# Variants of an antibody Fv against a streptococcal sensory transduction regulator

The target is a sensory transduction regulator from Streptococcus: MDQINEKFQQFLSGKNFVLKKQGTDHSWIYQGKLQITEFHMVDFAIQLDKEDKEAIYQIVFTNIAYCRNLKEYSEWVTLINELNVEQAGSYYFCIDNDGKVFLRHIGIVKDDLEQLFRILTSAGEVIRQASQKIEHQFGVTVIL

The starting Fv, numbered sequentially along each chain, is: VH: QVQLQESGPGLVKPSETLSLTCTVSGFSVSKDLWHWVRQAPGKGLEWLGVIFFIGKALYNTPFTSRLTISVDTSKNQFSLKLSSVTAADTAVYYCARLHTDHDQHWGQGTLVTVSS VL: EIVLTQSPDFQSVTPKEKVTITCRASQSVRNNLHWYQQKPDQSPKLLIKHADELESGIPSRFSGSGSGTDFTLTINSLEAEDAATYYCQQIYSYPFTFGQGTKLEIK

All structures and changes in binding described here are computed, not measured.

## Light R30L

With light R30L, the Fv is predicted to grip the target far worse than the starting design, which remains the baseline. In CDR-L1, light R30 forms salt bridges with target E72 and E75 and rests against target F138. Leucine is shorter and cannot pair with these helical glutamates. Lost charge pairing is the likely cause, although the variant cannot be placed reliably on the target.

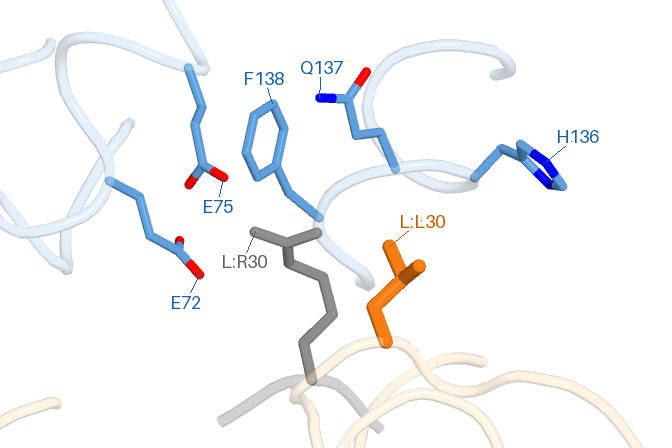
Light R30L, with the old side chain in gray, the new one in orange, and target E72, E75, H136, Q137 and F138 in blue. Throughout, dashed lines are the polar contacts of just the one model drawn; the text follows the consensus of the predictions, so the two can differ.

## Heavy D32W

Relative to the baseline, predicted binding deteriorates with heavy D32W, and the mutation is dropped. The aspartate, in CDR-H1, only grazes target L144. Tryptophan may be too bulky for this part of the loop, but the variant's binding geometry is uncertain and the contacts do not settle the cause.

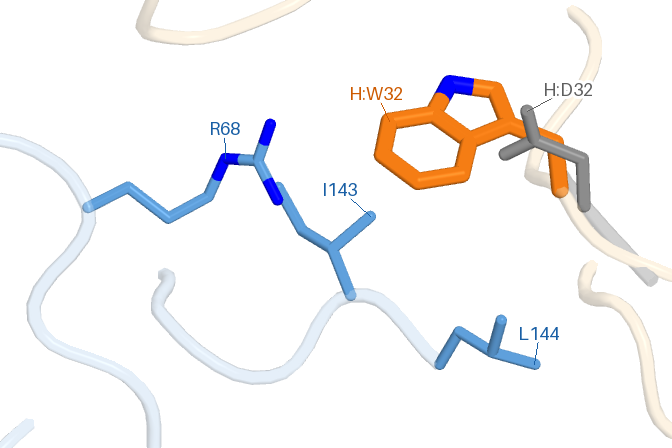
Heavy D32W, shown with target R68, I143 and L144.

## Heavy K31Y

Heavy K31Y is computed to bind more weakly than the baseline, so lysine stays. Like its CDR-H1 neighbor, heavy K31 has only marginal contact with target L144. No dependable model of the tyrosine complex emerges, and so slight an original contact does not explain the decline.

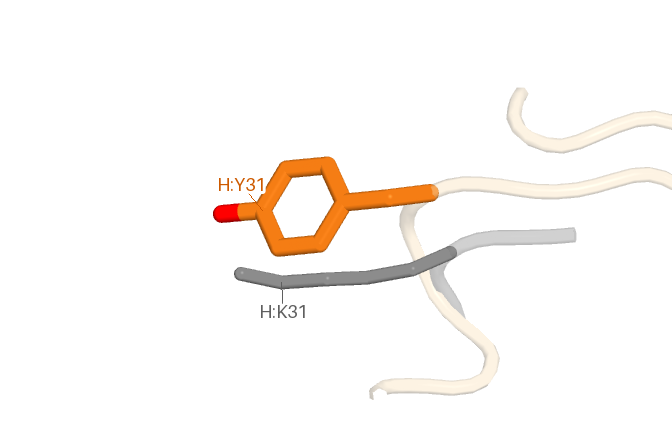
Heavy K31Y, with no target residue near enough to be drawn.

## Light D52W

Light D52W is strongly unfavorable for predicted binding and is not kept. In CDR-L2, light D52 forms a salt bridge with target K71. Tryptophan removes the negative charge and puts a large ring in its place. Either change could be responsible, as the position of the new side chain is unresolved.

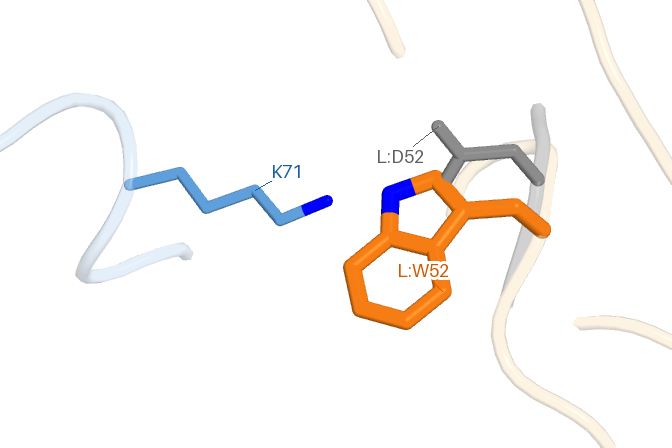
Light D52W beside target K71.

## Heavy A57W

With heavy A57W, the Fv is expected to hold the target far less well, and alanine is retained. This CDR-H2 residue just brushes target F39, but heavy F52, I54, K56 and L58 all pack against that ring. A tryptophan among them might disrupt the cluster, though there is no trustworthy structure of the variant to confirm it.

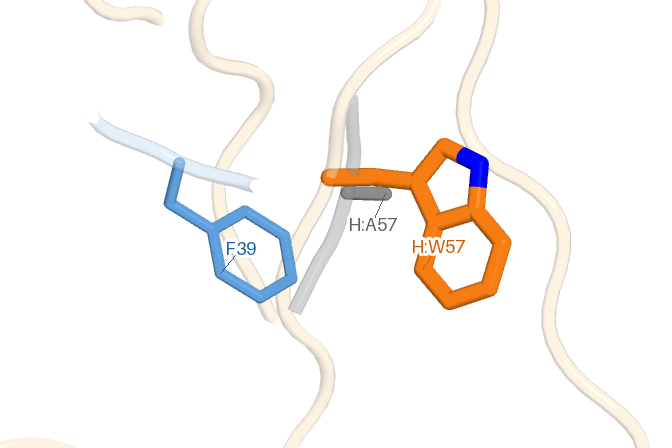
Heavy A57W near target F39.

## Light Y92V

Modelled binding deteriorates sharply with light Y92V, leaving the baseline as it is. In CDR-L3, light Y92 hydrogen-bonds to the backbone of target H136, lies against target F138 and G139, and pairs its own backbone with that of target V140. The variant has no well-defined binding mode. A short, branched valine plausibly fails to replace the flat ring, and it may also disturb the backbone pairing.

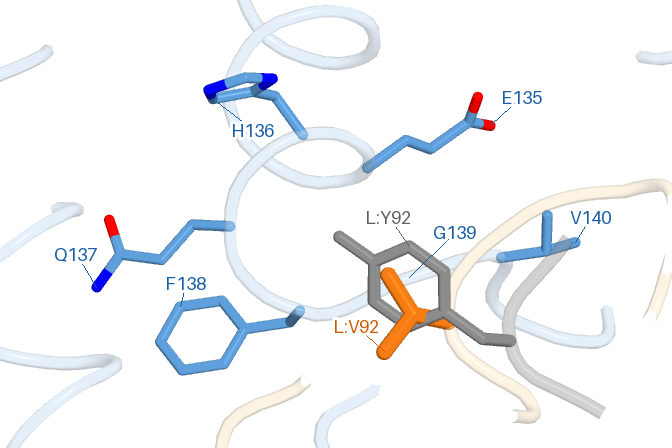
Light Y92V alongside the target segment from E135 to V140.

## Light I91D

Light I91D gives stronger predicted binding than the baseline and is carried forward. The isoleucine, in CDR-L3, scarcely reaches target V140. Aspartate instead engages target R68 through a salt bridge and a backbone hydrogen bond. The gain probably comes from turning an underused hydrophobic position into a charged partner for the arginine.

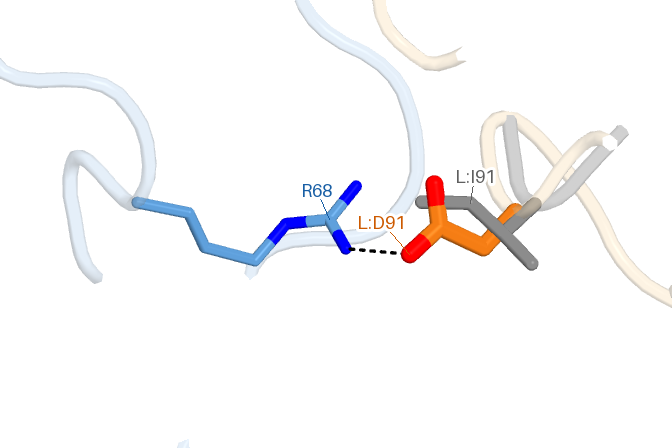
Light I91D with target R68.

## Light H50E

Light H50E has no clear effect on computed binding, so the baseline remains the light I91D design. The CDR-L2 histidine packs against target N69, whereas glutamate only skims target R68, N69 and K71. Elsewhere, light N32 gains contact with target R68, and light F96 loses contact with target V140. The glutamate forms no salt bridge, which suggests that merely placing an acid near basic residues is not enough.

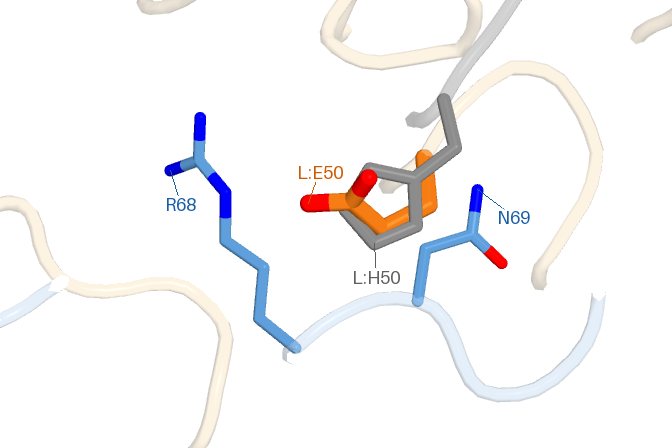
Light H50E with target R68 and N69.

## Heavy F53P

With heavy F53P, the Fv is predicted to grip the target better, and the mutation joins light I91D in the baseline. The CDR-H2 phenylalanine rests on target L144, which proline hardly touches. However, the adjacent heavy I54 gains packing against target Q35 and M41, while light R30 loses a hydrogen bond to the backbone of target Q137. Because proline restricts the backbone, it may help by shaping the loop so that its neighbor fits better.

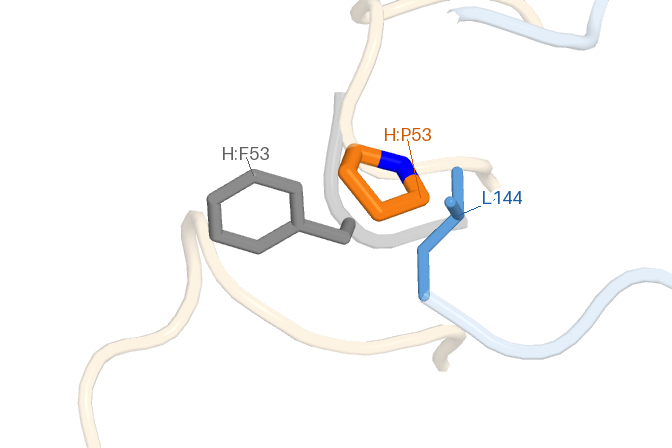
Heavy F53P near target L144.

## Heavy D101I

Relative to the baseline, modelled binding improves with heavy D101I, which is also carried forward. Before the mutation, this CDR-H3 aspartate touches and hydrogen-bonds to target Y66. Isoleucine gives up the hydrogen bond but packs against target Y66, V142 and L144, a largely nonpolar patch that probably suits it better than a charge.

The surroundings adjust as well. Heavy F52 reaches target I143, and heavy H99 gains hydrogen bonds to target R68 and the backbone of target V140. Heavy K56 loses contact with target E38, and light D91 loses its backbone hydrogen bond to target R68 while keeping the salt bridge.

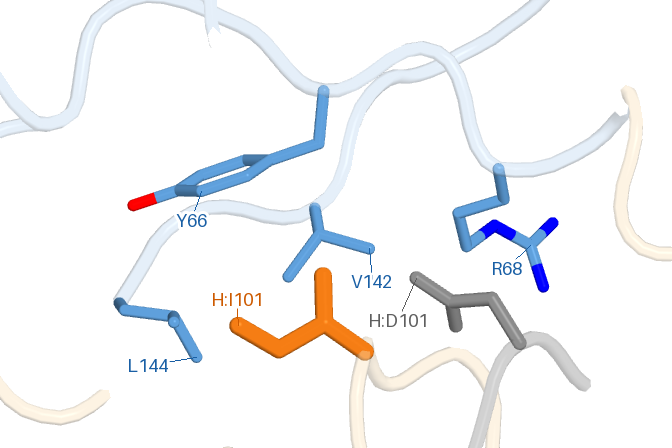
Heavy D101I with target Y66, R68, V142 and L144, the previous binder superimposed on the new pose.

## Heavy H99D

Heavy H99D is computed to bind more weakly than the baseline and is set aside. The CDR-H3 histidine hydrogen-bonds to target R68 and to the backbone of target V140 and T141, and it packs along target V140 to V142. Aspartate makes no lasting contact with the target. Heavy T100 and I101 pick up target R68, but heavy F52 leaves target I143 and heavy I101 leaves target L144. The histidine's shape and hydrogen bonding appear to be worth more here than another negative charge.

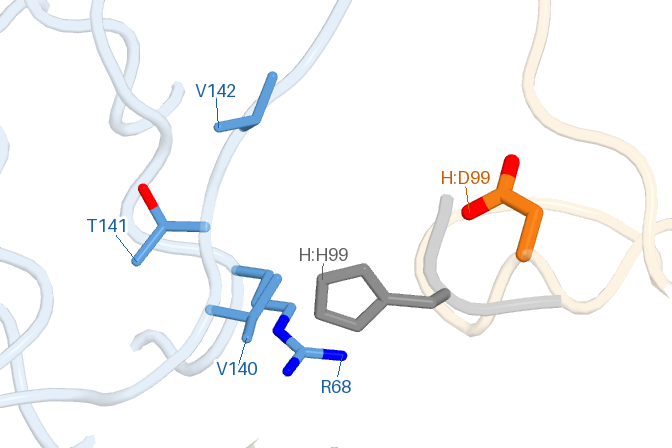
Heavy H99D with target R68, V140, T141 and V142.

## Light Y92H

Light Y92H is about neutral for predicted binding, and tyrosine stays in the baseline. Histidine keeps the packing on target G139 and the backbone pairing with target V140, but loses the contacts with target H136 and F138. Light H50 and D52 also lose some contact with target K71. Set against the valine result, this suggests that even a smaller flat ring supplies what the position needs.

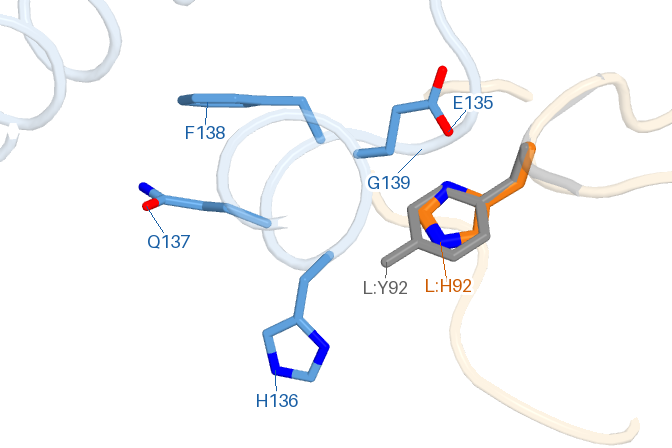
Light Y92H alongside target E135 to G139.

## Light Y92F

With light Y92F, the Fv is expected to hold the target about as well as the baseline, and the mutation is not adopted. Phenylalanine preserves the packing on target F138 and G139 and the backbone pairing with target V140. The hydrogen bond to target H136 disappears, and contact with target K71 thins as it does with histidine. The tyrosine hydroxyl therefore seems dispensable.

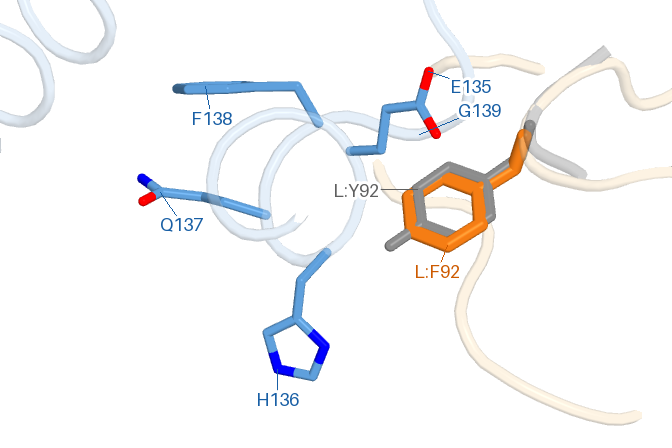
Light Y92F alongside target E135 to G139.

## Light D91N

Predicted binding deteriorates greatly with light D91N, so aspartate is retained. Asparagine is similar in size but neutral, and a backbone hydrogen bond replaces the salt bridge to target R68. Heavy H99 also loses its hydrogen bond to that arginine, and heavy F52 and P53 lose their packing on target I143 and L144, respectively. New contacts to target R68 from light N32 and heavy I101 do not appear to compensate. The comparison points to charge as the key property at light position 91.

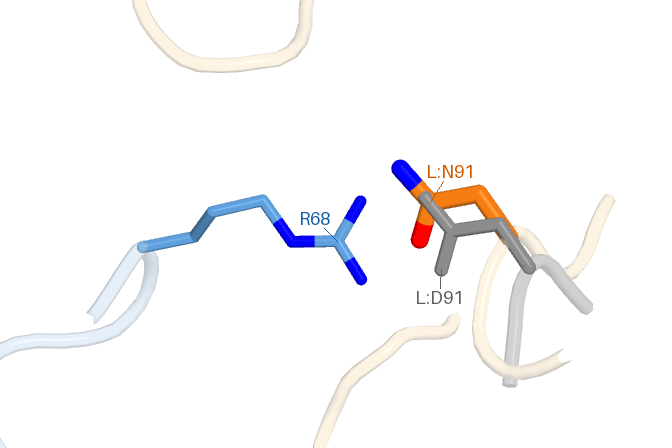
Light D91N with target R68.

## Heavy H99P

Heavy H99P gives weaker computed binding than the baseline and is not kept. Proline has no stable contact with the target, so the histidine's interactions with target R68 and V140 to V142 are lost. Light D91 regains its backbone hydrogen bond to target R68, but heavy F52 and light F96 no longer pack on target I143 and V140, respectively. Since aspartate and proline both fall short, loss of the histidine's contacts is the simplest shared explanation.

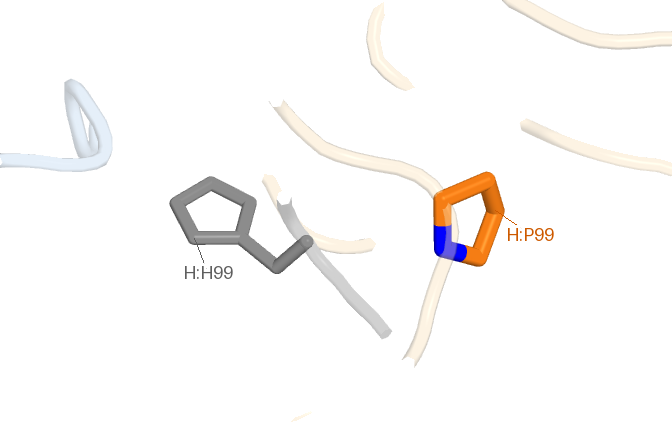
Heavy H99P, with the previous binder superimposed on the new pose and no target residue near enough to be drawn.

## Final design

The best design combines light I91D, heavy F53P and heavy D101I. It is predicted to bind far better than the starting Fv, and its interface is modelled with confidence.

Its sequence is: VH: QVQLQESGPGLVKPSETLSLTCTVSGFSVSKDLWHWVRQAPGKGLEWLGVIFPIGKALYNTPFTSRLTISVDTSKNQFSLKLSSVTAADTAVYYCARLHTIHDQHWGQGTLVTVSS VL: EIVLTQSPDFQSVTPKEKVTITCRASQSVRNNLHWYQQKPDQSPKLLIKHADELESGIPSRFSGSGSGTDFTLTINSLEAEDAATYYCQQDYSYPFTFGQGTKLEIK

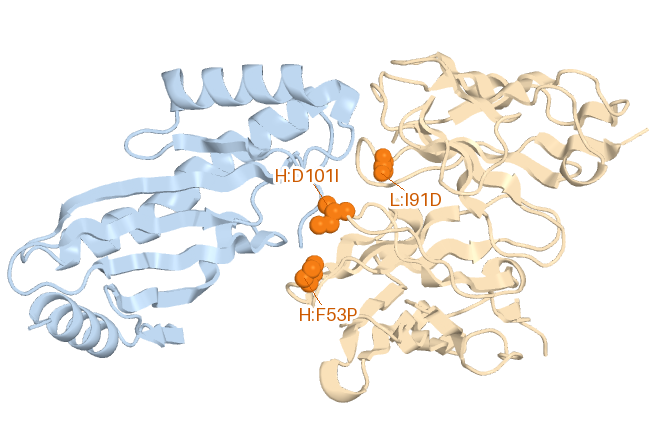
The final complex, with the target in pale blue, the binder in pale orange and the side chains that differ from the start as orange spheres.

## What the predictions favor

On the charged part of the site, the predictions favor side chains that form direct salt bridges: light D91 with target R68, light D52 with target K71, and light R30 with target E72 and E75. The neutral replacement tried at each position is very costly to predicted binding, while an unpaired acid at light position 50 adds nothing evident.

Along the target's C-terminal segment, they favor a flat ring at light position 92, where tyrosine, phenylalanine and histidine perform alike. They also favor histidine at heavy position 99 to hydrogen-bond with the target backbone, and a hydrophobic residue such as isoleucine at heavy position 101 against target Y66, V142 and L144. In CDR-H2, proline is preferred to phenylalanine at heavy position 53, beside the residues that surround target F39.

The changes to avoid are removing a paired charge, substituting valine for the ring at light position 92, and giving up the contacts of heavy H99. Large aromatics at heavy positions 31, 32 and 57 also lower predicted binding, so a position that makes little contact does not necessarily benefit from a bigger side chain.